Biochemist: How does a small protein grip a surface where tyrosines, prolines and a glycine lie among serines and charged side chains? That is the problem at this site on the transcription regulator PadR N-terminal domain-containing protein from Corynebacterium.

The target sequence is: MYDITINHGPADDCCGGYGGHGHRRRRRMHGRHGYHGHHGGHGRRGRGRGGRAGRGDLRQVILVLLADEPMHGYQLISEIDERTEGAWTPSPGGIYPNLSLLEDEGLITMSVEEGRKLATLTAEGRARVEANPGWAGILDDYRERSDEDPRGRYGRAFRELKEAVREAGVDKQEEVAEIIAAAAERIRGL

The starting minibinder, 63 residues long, is: SNPYFSEFLDLEEKFKEEQGEGYDKNKLLAAFNDYLQEKYGLSFSEAAAIIPEIEAEFEAYLQ

Predicted structure:
């Protein structure tokens, strides 16, 4: 029996991009140095071609998501990926420094209780989200832009393929493998 | 290069042994963040600052 692995592929992180670099907290509280000079817009500004999410966007989205419930850093990654249908998949290298900055600013707390490390919105963080209702639309903006961008269409197509493979179940793995192999052959012929 | 990178590769090898070559890279990096805090007593802030360097070095290593 063929092992049907829709591997996360060489493009697992293709839509989310990563560019952050770390700084020690003891020197100063500030963002990753890799975010300098690259600003994602709010609202109506596009991401640019094949670009990464702006550093301000990730910070704001983290706060919005935590207003719904406490989350781990990897859950934030999964939630952003799911809500943008693959258009934006931040990396741990982007997520963790932003969580650290938000904690330093008093907008979240990180709890380590019985082995769990959850980010929880503080009262001040909640007030910040409530003061900025437009932040709730950031994830939708990323999803809608990818529908219009050919690179976003590729990411969405791979996500849809992965979901279809999962839904087909183990009973159809050989047939699914044949479909995928044929698609790969056709793509190589282009 | 990052002084913790060899330990990161050791953790990756454990992920491969348990989950195979298709292991979840995001969970590996999250586990390494926890590892740094537990083994070296780093604060969350201190460990979080290391993760981007590890991730960048790992991406270069895989090329």

Structural biologist: All structures and binding effects here are computed, not measured. The starting design has no reliable bound pose.

Biochemist: Then binder E7 in helix 1 and K25 in helix 2 have no contacts to go on. What is the effect of E7D with K25R?

Structural biologist: Positive, by prediction, so this variant becomes the current lead. Neither new residue touches the target consistently, so contacts don't explain the gain, and neither mutation can be credited alone.

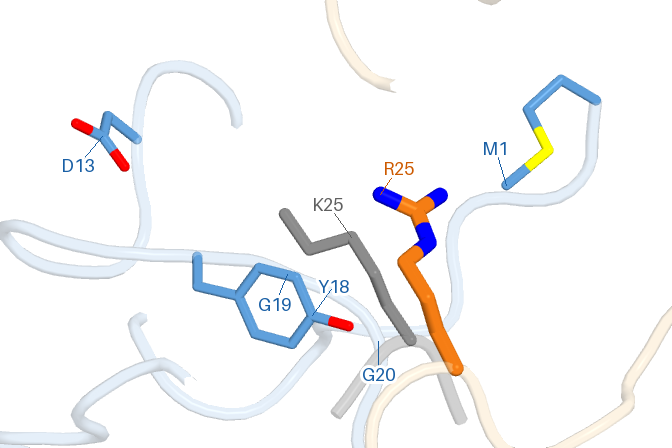
Binder K25R with target M1, D13, Y18, G19 and G20; the old side chain is gray, the new one orange and target residues blue. Dashes in these pictures mark polar contacts in a single prediction; the discussion ignores those that don't recur across predictions.

Biochemist: Binder F44, in helix 3, rests against target Y96, L99, S100, M110 and K117. Is F44M a good idea or a bad one?

Structural biologist: A bad one; predicted binding drops sharply, and no dependable pose remains. Methionine is hydrophobic too, but its flexible chain probably cannot replace a broad, rigid ring.

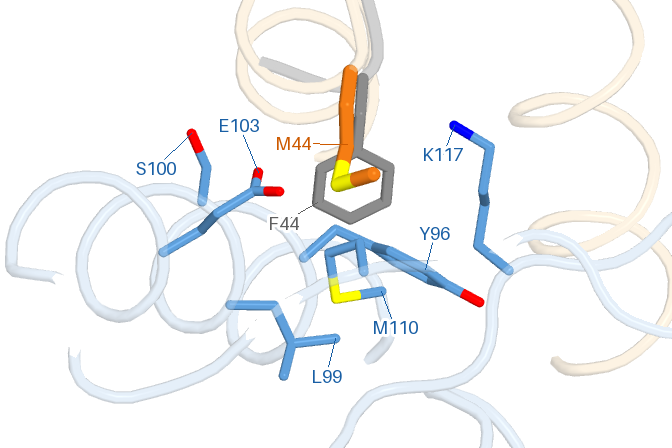
Binder F44M with target Y96, L99, S100, M110 and K117.

Biochemist: Binder loop residue D24 lies against target Y74 and hydrogen-bonds to it. Should D24Q be avoided?

Structural biologist: Yes, modelled binding falls steeply and the pose becomes uncertain. Glutamine is longer and uncharged, so this arrangement may need a short carboxylate beside the tyrosine.

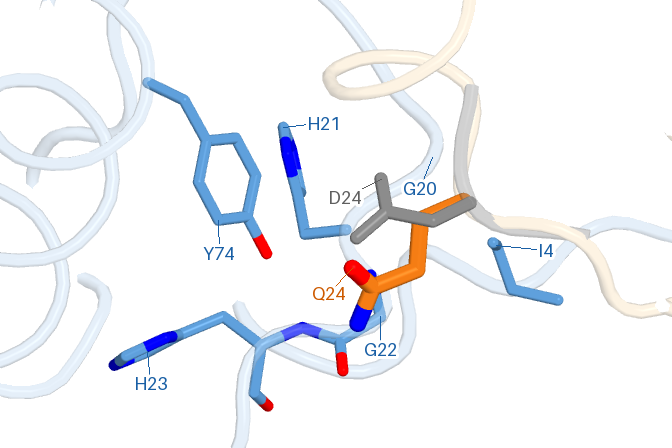
Binder D24Q with target H21, H23 and Y74.

Biochemist: Binder P52, in helix 3, meets target G93 and P97. Your verdict on P52N: tighter, looser or the same?

Structural biologist: Much looser, as computed, with no clear docking. Proline's compact nonpolar ring probably fits against glycine and proline better than a polar amide does, and it may also shape the helix.

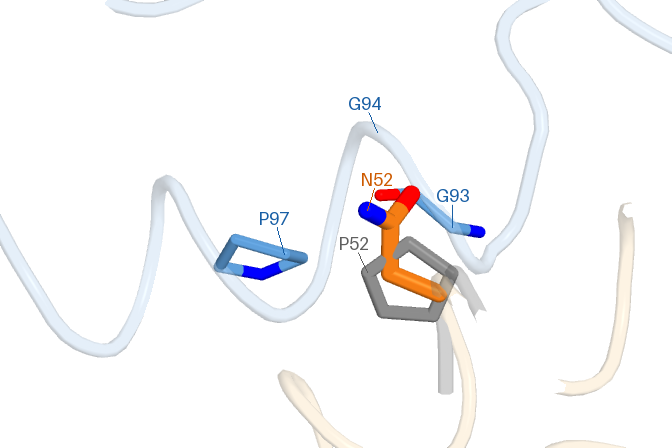
Binder P52N with target G93, G94 and P97.

Biochemist: Its neighbour I51 touches target P92. What is the effect of I51V together with P52K?

Structural biologist: Strongly negative in the prediction, leaving no trustworthy pose. Valine shortens the reach toward P92, while lysine replaces the ring with a long, charged chain. Either could be responsible.

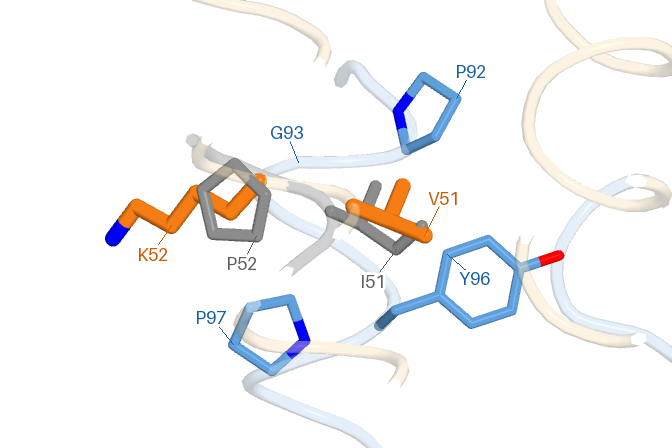
Binder I51V and P52K with target P92, G93, Y96 and P97.

Biochemist: Back to binder D24, the partner of target Y74. Is D24R a good idea or a bad one?

Structural biologist: Bad; expected binding is far weaker, and the binder cannot be placed reliably. As with glutamine, losing the short acidic side chain is a plausible cause.

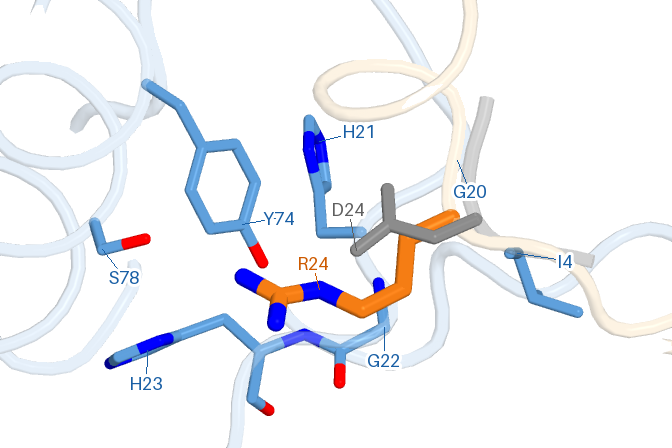
Binder D24R with target H21, H23, Y74 and S78.

Biochemist: Binder A48, in helix 3, sits against target Y96. Should we avoid combining A48Y with D24Y, at the Y74 contact?

Structural biologist: Yes, predicted binding is far worse, with no settled pose. A ring at 48 may crowd Y96, but losing D24 could be enough by itself.

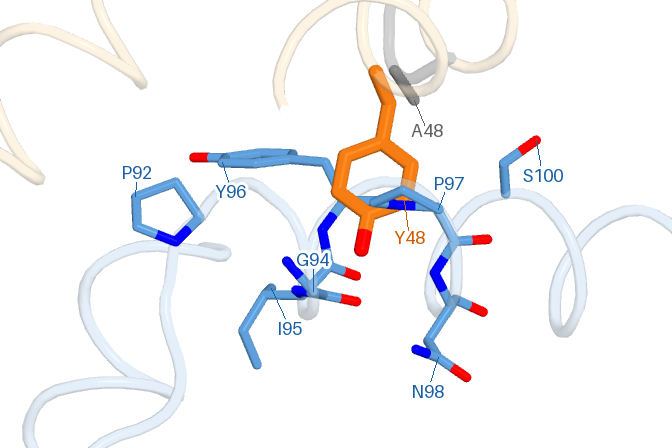
Binder A48Y with target P92, Y96, P97 and S100.

Biochemist: Binder N26, in helix 2, touches target Y74, I77 and P92. Pair N26H with A48W, at the Y96 contact: tighter, looser or the same?

Structural biologist: Far looser in the model, and the placement is unresolved. Tryptophan may be too bulky for alanine's space, though histidine could also disturb its own neighbours. The two effects can't be separated.

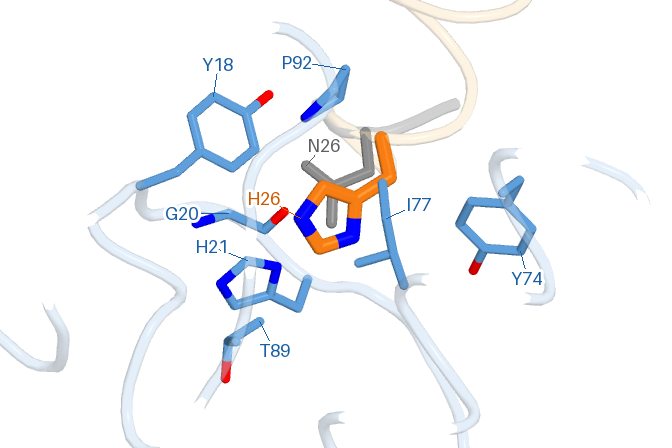
Binder N26H with target Y74, I77 and P92.

Biochemist: Binder L29, also in helix 2, leans on target P92. What is the effect of L29Y?

Structural biologist: Strongly positive, by prediction, and this becomes the current lead. Y29 still meets P92, and the pose shifts so that binder I51 also reaches target Y96. Binder D24 lets go of Y74, hydrogen bond included, and N26 leaves P92. Aromatic rings often stack well on proline, which may explain the gain, along with the new seating.

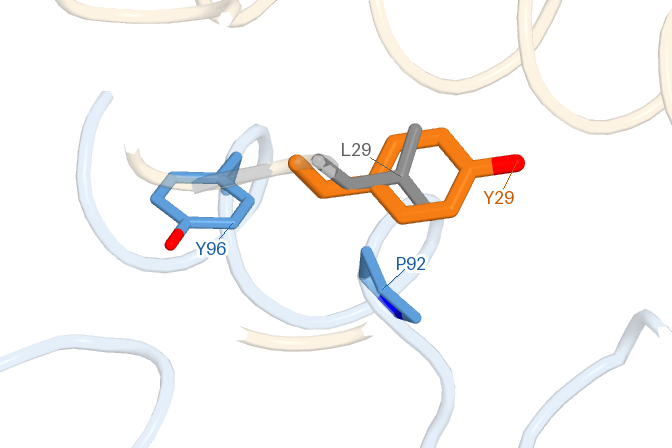
Binder L29Y with target P92 and Y96.

Biochemist: A helical turn along, binder N33 contacts target Y96. N33L: good idea or bad?

Structural biologist: Good; predicted affinity rises, and the mutation joins the current lead. L33 keeps the Y96 contact as the pose shifts. A nonpolar leucine probably suits the aromatic ring better than an amide that is costly to take out of water.

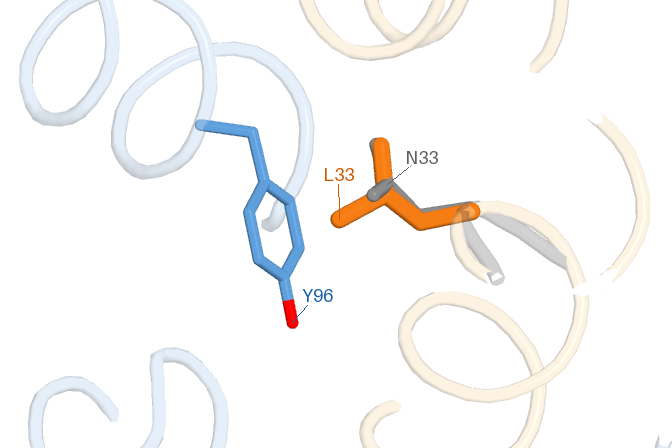
Binder N33L with target Y96.

Biochemist: Binder F15, in helix 1, has no lasting contact with the target. Should F15W be avoided?

Structural biologist: Not necessarily; it is computed to be about neutral, so the lead stays. The pose shifts, but the larger ring finds no steady partner either.

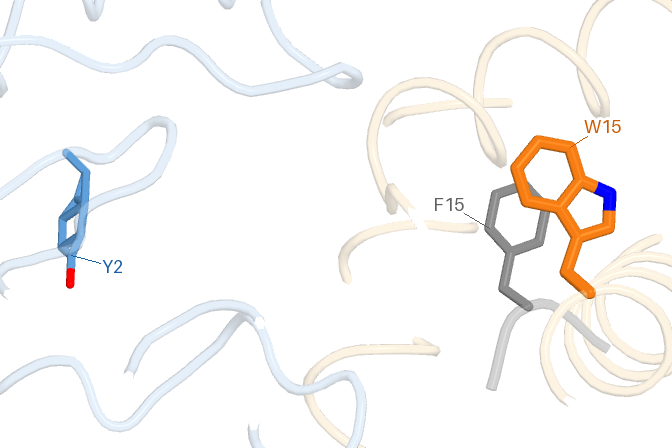
Binder F15W with target Y2.

Biochemist: Binder Q19, in the same helix, also lacks a regular target contact. Your verdict on Q19N?

Structural biologist: About the same predicted binding, and it isn't kept. N19 stays out of the interface. A shift in pose brings binder N26 against target Y74, without evident benefit.

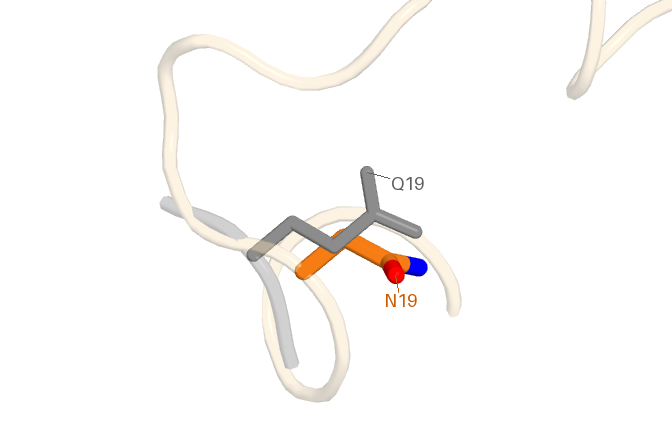
Binder Q19N, with no target residue near enough to draw.

Biochemist: Binder K14 is another helix 1 residue without a stable target partner. What is the effect of K14R?

Structural biologist: Neutral, as modelled, leaving the lead unchanged. The pose moves, but arginine keeps the positive charge and makes no persistent contact, which may be why it matters little.

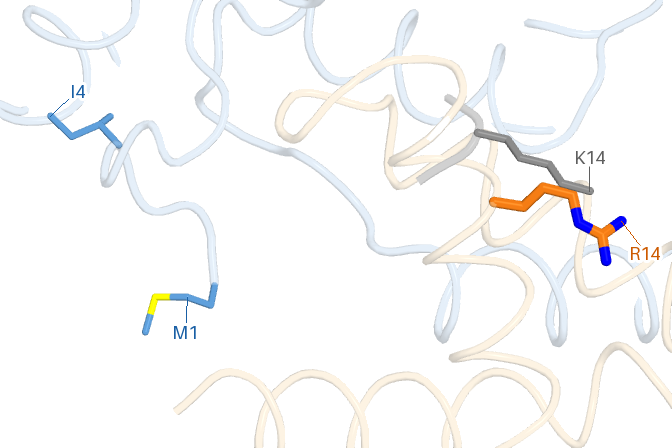
Binder K14R with target M1 and I4.

Biochemist: Return to binder A48, against target Y96. Is A48V alone a good idea or a bad one?

Structural biologist: Bad; predicted binding drops a long way. V48 touches target Y96, P97 and S100, but the pose shifts. Binder S45 loses its hydrogen bond to target S100, I51 leaves target Y96, and P52 leaves target G93. The branched side chain seems to act as a wedge, gaining contacts at its neighbours' expense. That also fits the variants carrying tyrosine and tryptophan here.

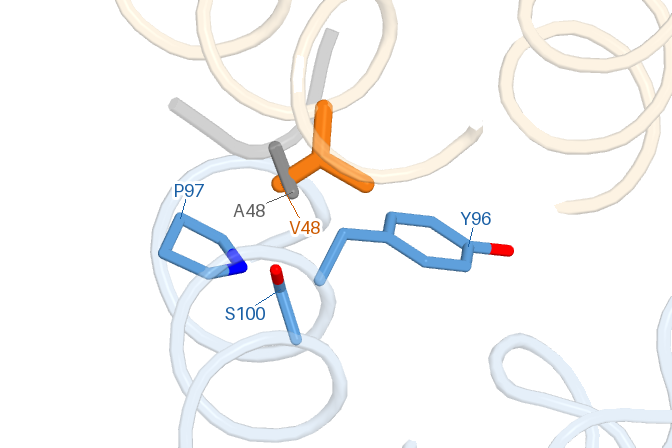
Binder A48V with target Y96, P97 and S100.

Biochemist: Binder E59, in helix 3, doesn't consistently reach the target. Should E59R be avoided?

Structural biologist: Not necessarily; expected binding holds roughly steady, and the lead stays. The pose is different, but R59 has no steady partner either, so the charge here seems unimportant.

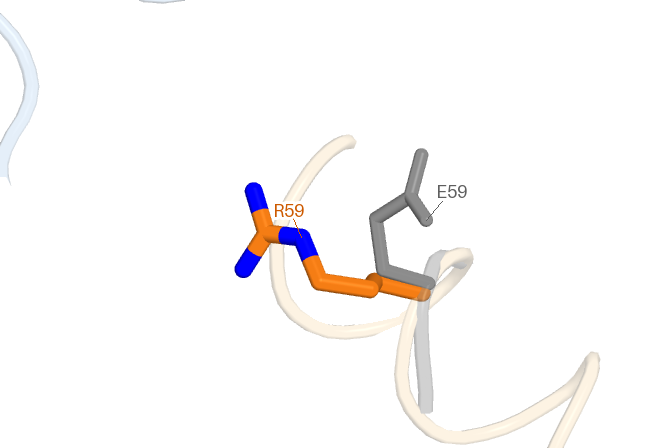
Binder E59R, with no target residue near enough to draw.

Biochemist: Which design comes out best overall?

Structural biologist: The one carrying E7D, K25R, L29Y and N33L. It is predicted to bind far better than the start, with a confidently modelled interface.

Its sequence is: SNPYFSDFLDLEEKFKEEQGEGYDRNKLYAAFLDYLQEKYGLSFSEAAAIIPEIEAEFEAYLQ

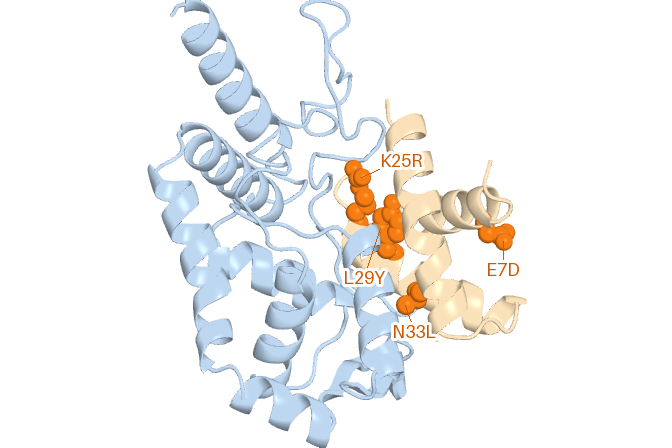
The whole final complex, with the target pale blue, the binder pale orange and side chains that differ from the start as orange spheres.

Biochemist: So what does this target want from a binder?

Structural biologist: The predictions favor close, largely nonpolar packing around target P92 and Y96. From binder helix 2, that means tyrosine at 29 against P92 and leucine at 33 against Y96, while N26 and K27 meet target I77 and Y74.

In binder helix 3, they favor an aromatic F44 across target Y96, L99, S100 and M110, a small A48 against Y96, and P52 against G93 and P97. Binder I51 bridges target P92 and Y96. Hydrogen bonds run from binder S45 to target S100, and from binder E55 to target S91 and the G93 backbone, though no variant tests those binder positions.

The predictions argue against extra bulk at 48, methionine at 44 and polar replacements for P52. Replacing D24 is also disfavored while it holds target Y74, a contact the final design no longer makes.